# Designing a minibinder for a TNase-like domain-containing protein

The target is a TNase-like domain-containing protein.

Target sequence: MKLLYKYKAKVLRVVDGDTIDVLVDLGFDTFKKERLRLYGIDTPECRTRNLKEKEKGLAAKAFVIDKICDKEIMISTEEKGKFGRYLALVYYKHDSNDGLYVCLNEELVEEGYAKRYLGGKR

Starting binder: SAEEAAEEAAVARFREIMDRLGVGSAQADEIVRAFRSVYRLVREDVRNDPGVDLAGIVLEAFRAKLRAMLRRGELIYDSEEGRRRSRRQ

Predicted starting complex, target first:
Amino acid sequence: MKLLYKYKAKVLRVVDGDTIDVLVDLGFDTFKKERLRLYGIDTPECRTRNLKEKEKGLAAKAFVIDKICDKEIMISTEEKGKFGRYLALVYYKHDSNDGLYVCLNEELVEEGYAKRYLGGKR
Amino acid sequence: SAEEAAEEAAVARFREIMDRLGVGSAQADEIVRAFRSVYRLVREDVRNDPGVDLAGIVLEAFRAKLRAMLRRGELIYDSEEGRRRSRRQ
């Protein structure tokens, strides 16, 4: 697995269905703002002229906002990837499932908002 | 404002869906707060896109949320809570 680092983070905003802005807790009272891309998945684009794709992208974004916006999450990430963005697995606690984390990346695929995208270059 | 009226119309439609499902008032209020938050954030993305059905997108996402909660037994019903309390007394 390429994702070597695990951190607590606070979600500052959801940019789209596979991209979030967070405040990462690095320990030792050290915090860093980062933009994370969700590892291994692809959601429809929110910034397209294709209305159907845009609506699907906004649906994915709405789902993510409901799950994690303004909440503390756990992330598993690698060092900075190409193009200056970190890739992450994102975990959150479900409101009705106290004590268990849900992997948002996997949930987005399971719920039909995202497609798997692993290792392929575009 | 027209934006406030549109938001309230979408919220009213969503409350009607929850009322038909029998969702308890306290839980419905919590879910409506989430609905408003999502509605407002998605609205910012579509301000200049007149072809996008903002209310429809958020309503469908929250209809799906309710169906998932129903399947998982996570909905709380006022009538069931009241019946349980009455039987114990």

All structures and binding effects here are computed estimates, and none has been tested experimentally.

## Helices 2 and 3 of the binder

Problem: What does V38->F do in the binder's helix 2?

Solution: Predicted affinity decreases sharply, so the start remains the running best. Valine rests against target A62, I65 and D66, whereas the phenylalanine variant cannot be placed reliably on the target. The ring may be too large for this site.

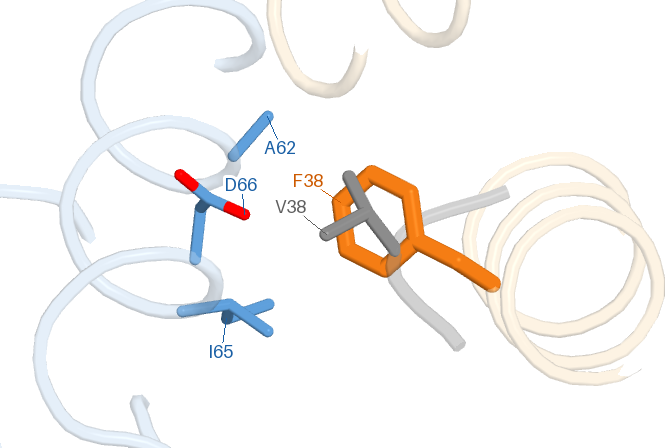
V38->F beside target A62, I65 and D66, with the old side chain gray, the new one orange and target residues blue. These views use one predicted model apiece and draw its polar contacts as dashes; a bond that most other predictions lack is treated as absent in the text.

Problem: How does A64->R fare in helix 3?

Solution: It outperforms the start in silico and becomes the running best. Alanine makes no lasting contact, while arginine lies against target Y113 and hydrogen-bonds to the backbone of target E111. Its length and polar tip probably both help.

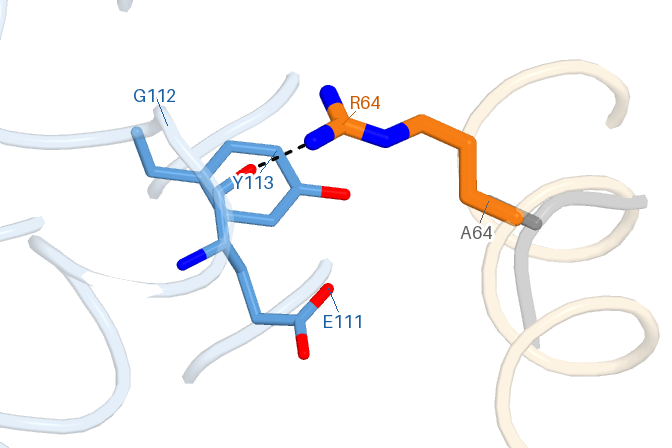
A64->R near target E111, G112 and Y113.

Problem: What follows from V42->I in helix 2?

Solution: Predicted affinity increases, and the edit is carried forward. Valine touches target A62; isoleucine, one carbon larger, also reaches target K61, perhaps filling spare room between the helices.

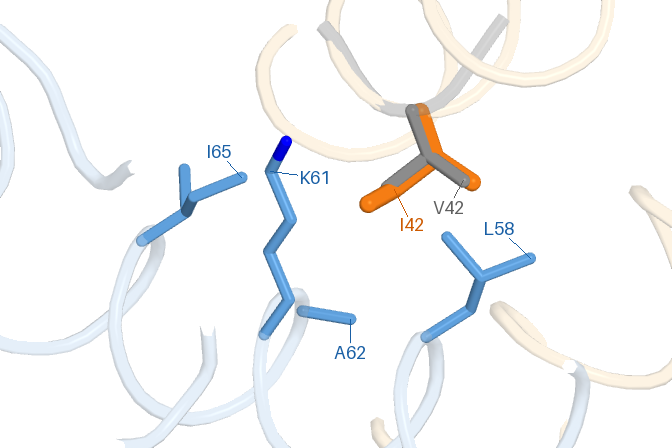
V42->I with target L58, K61, A62 and I65.

Problem: What happens with R64->M?

Solution: This variant is expected to be a much weaker binder, so arginine stays. Methionine still meets target Y113 but loses the backbone hydrogen bond to target E111, along with a salt bridge to it seen in this comparison. Nonpolar contact alone seems insufficient.

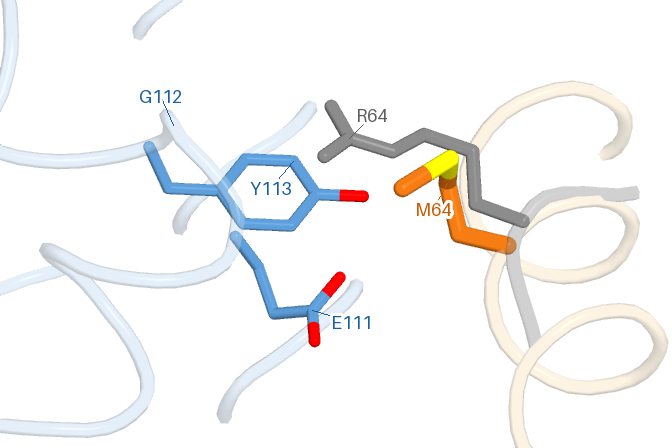
R64->M near target E111, G112 and Y113.

## The binder's loops and neighboring helix positions

Problem: How does the loop edit E74->G affect binding?

Solution: It is predicted to be harmful and is dropped. Glutamate touches and hydrogen-bonds to target S96, while glycine holds no stable contact. Losing that bond, or loosening the loop, could account for the cost.

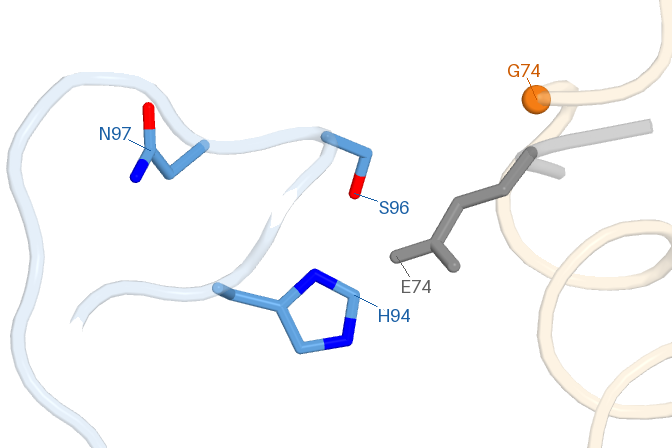
E74->G beside target H94, S96 and N97.

Problem: What does V46->W do in helix 2?

Solution: It greatly underperforms the running best in silico, so valine remains. Valine sits against target L58, but tryptophan only grazes target K54. Binder D53 also loses its hydrogen bond to target E55, and binder E74 its hold on target S96, suggesting that the bulky ring shifts the binder.

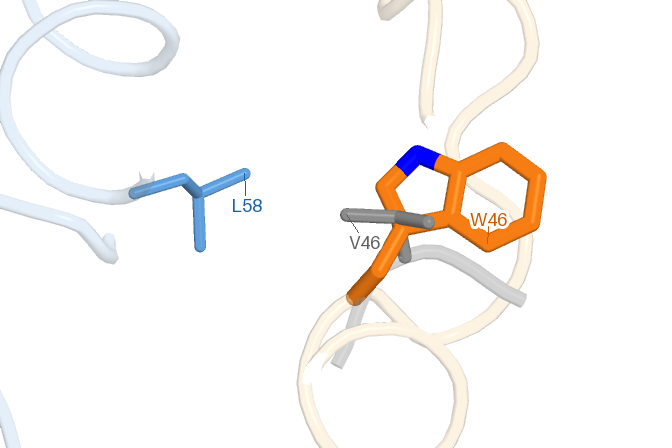
V46->W next to target L58.

Problem: How does F62->N fare in helix 3?

Solution: The edit is predicted to impair binding severely and is discarded. Phenylalanine leans on target D66, which asparagine scarcely reaches. Although that partner is charged, a broad nonpolar surface appears to serve better here than a small amide.

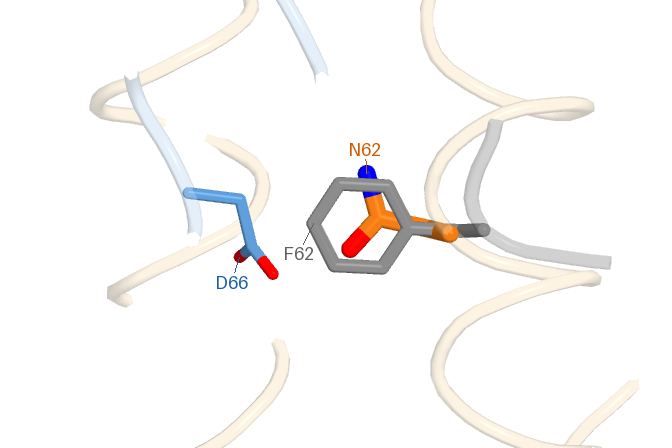
F62->N next to target D66.

Problem: What comes of L41->W in helix 2?

Solution: Predicted affinity decreases, and leucine is retained. Tryptophan keeps leucine's contact with target I65 and adds target L12, R13 and C69, while binder S37 gains a hydrogen bond to target D70. However, binder V52 parts from target K54, and binder D53 and I57 from target E55. Those losses may outweigh the gains.

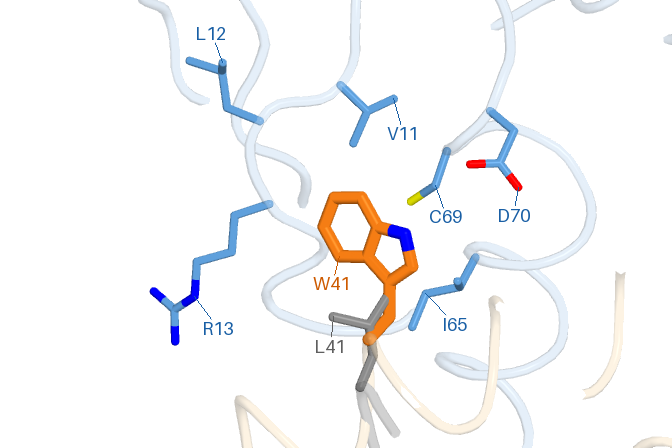
L41->W among target L12, R13, I65, C69 and D70.

Problem: What is the effect of the loop edit D53->N?

Solution: Predicted affinity is essentially unchanged, and the running best keeps aspartate. Both residues hydrogen-bond to target E55 through their backbone, which probably makes the side chain's charge unimportant.

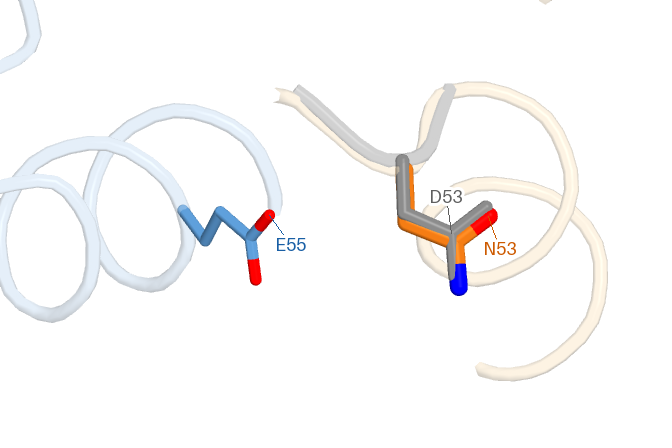
D53->N beside target E55.

## The central helix contacts and their rim

Problem: How does A61->V perform in helix 3?

Solution: It is predicted to improve binding and joins the running best. Alanine only brushes target A62 and Y113, whereas valine nestles among target A59, A62, F63 and Y113. Filling this largely nonpolar patch seems to outweigh a lost salt bridge between binder R71 and target E111.

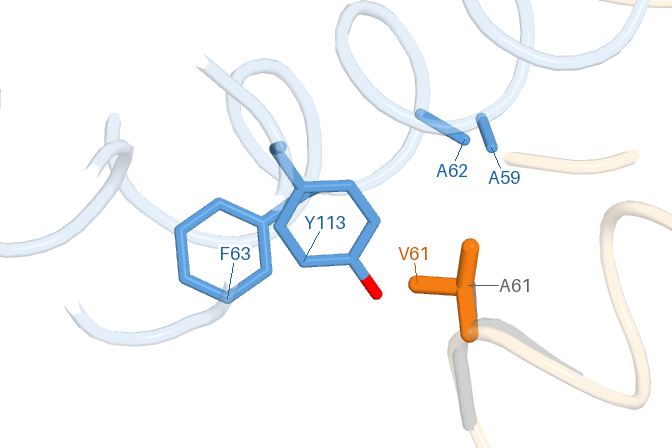
A61->V with target A59, A62, F63 and Y113.

Problem: What does E74->Q do in the loop?

Solution: It is predicted to be harmless but brings no gain, so glutamate stays. Glutamine sits less closely against target S96 yet preserves the hydrogen bond. Together with the glycine variant, this suggests that the bond matters more than the charge.

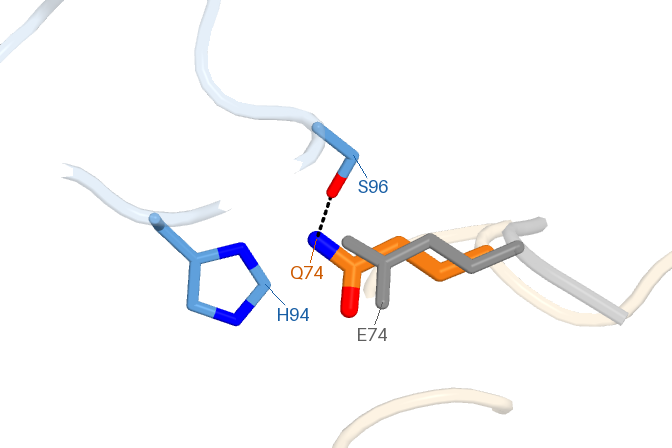
E74->Q near target H94 and S96.

Problem: How does V38->F fare now that the binder carries I42, V61 and R64?

Solution: A much weaker binder is again expected, and valine remains. The ring touches target A62, I65 and D66 as valine does, and binder V61 now reaches target D66. But binder I42 loses target L58 and K61, and binder D45 no longer lies against that lysine, as though the ring wedges the helices apart.

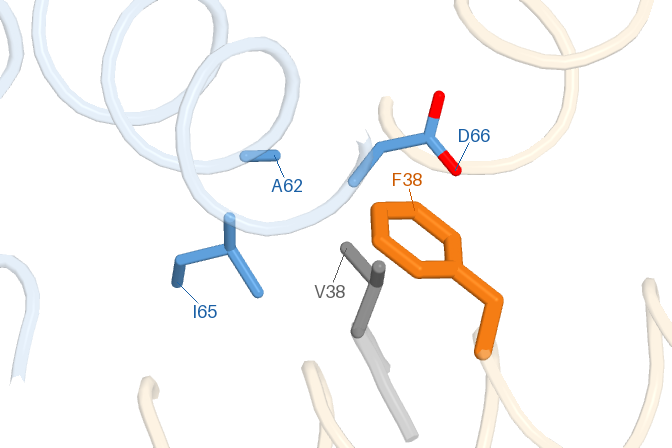
V38->F with target A62, I65 and D66.

Problem: What follows from the loop edit D49->A?

Solution: The variant roughly matches the running best in silico and is not adopted. Aspartate forms a salt bridge with target K54, which alanine merely skims. The bridge may be worth little because water competes for exposed charges.

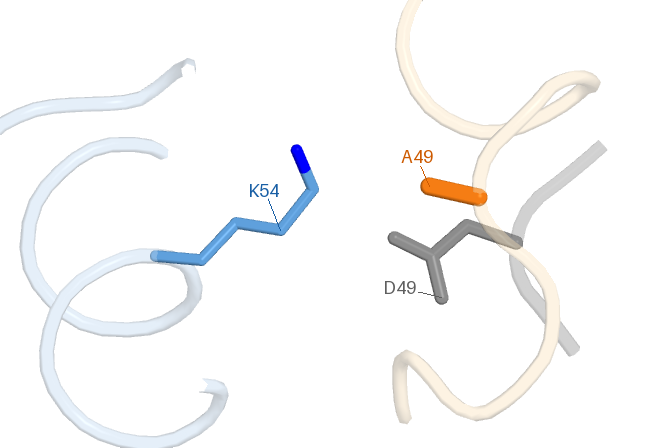
D49->A beside target K54.

Problem: What about R71->N in helix 3?

Solution: Predicted affinity holds steady, and arginine is kept. In the running best it has only a glancing contact with target E111, so little seems to be lost when asparagine makes no lasting one.

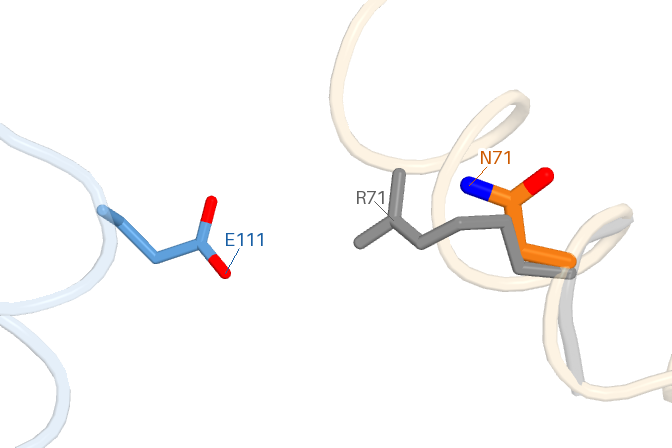
R71->N near target E111.

Problem: How does I42->L compare in helix 2?

Solution: It is expected to bind about equally well, leaving isoleucine in place. Leucine still meets target L58, K61 and A62 but misses target I65, and binder D45 loses its packing against target K61. Either isomer appears to supply the bulk that valine lacks.

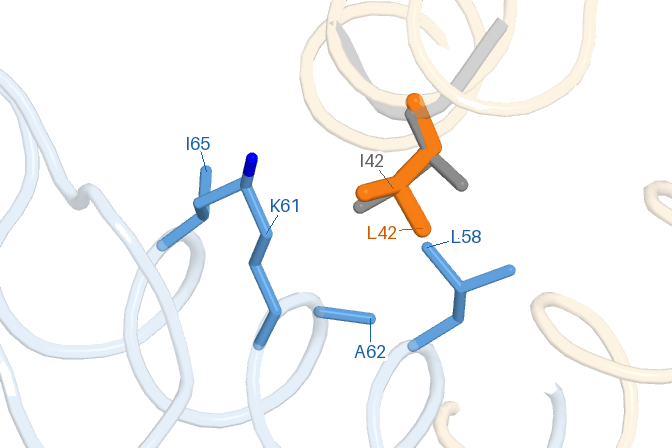
I42->L among target L58, K61, A62 and I65.

## Around target D66

Problem: What does V38->H do in helix 2?

Solution: It is predicted to be very harmful and is set aside. Histidine keeps target I65 and D66 and hydrogen-bonds to the latter's backbone, but gives up target A62. Binder I42 also loses target I65, and binder F62 loses target D66. Like phenylalanine, this ring probably crowds a site suited to valine.

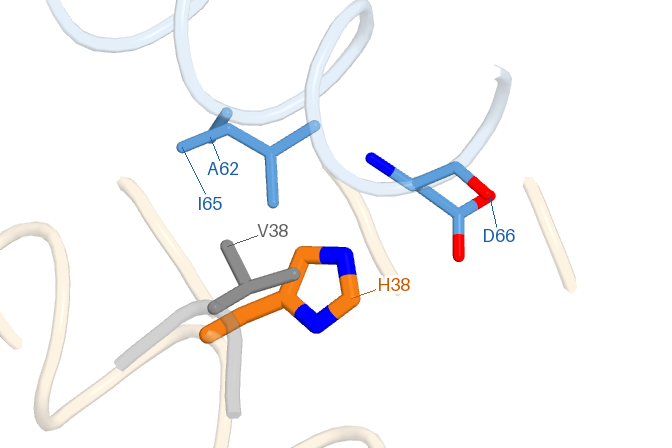
V38->H beside target A62, I65 and D66.

Problem: What happens with K65->R in helix 3?

Solution: The edit is predicted to be neutral, so lysine stays. Both side chains lie against target D66 and form a salt bridge with it, suggesting that either positive group serves. Binder I42 loses touch with target I65 at no apparent cost.

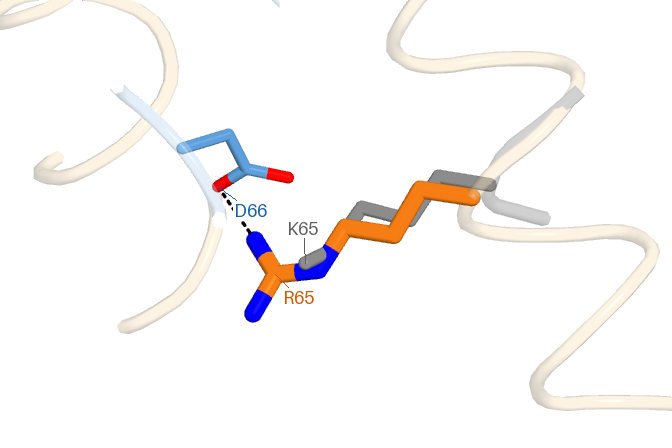
K65->R next to target D66.

## The whole interface

The best design overall carries V42->I/A61->V/R64 in place of the starting V42, A61 and A64, the last from A64->R, and is expected to be a much stronger binder than the start.

Final binder: SAEEAAEEAAVARFREIMDRLGVGSAQADEIVRAFRSVYRLIREDVRNDPGVDLAGIVLEVFRRKLRAMLRRGELIYDSEEGRRRSRRQ

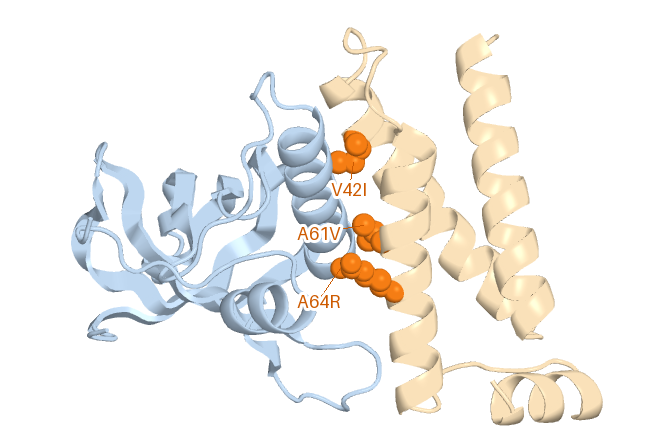
The final complex, with the target pale blue, the binder pale orange and the side chains from V42->I/A61->V/A64->R as orange spheres.

The predictions favor closely fitted nonpolar side chains along the target helix from L58 to D66. On the binder, that means compact valines at 38 and 46, leucine at 41, isoleucine or leucine at 42, valine rather than alanine at 61, and phenylalanine at 62.

Around this core, they favor arginine at binder position 64, reaching target E111 and Y113, and glutamate or glutamine at binder position 74 to hydrogen-bond with target S96. Lysine and arginine do equally well at binder position 65, and binder positions 49, 53 and 71 each tolerate the uncharged replacement tried.

The edits to avoid are rings at binder positions 38, 41 and 46, and those that remove the ring at 62 or the polar reach of 64 and 74. In these models, a bulky side chain that gains contacts of its own still does worse when neighboring ones are lost.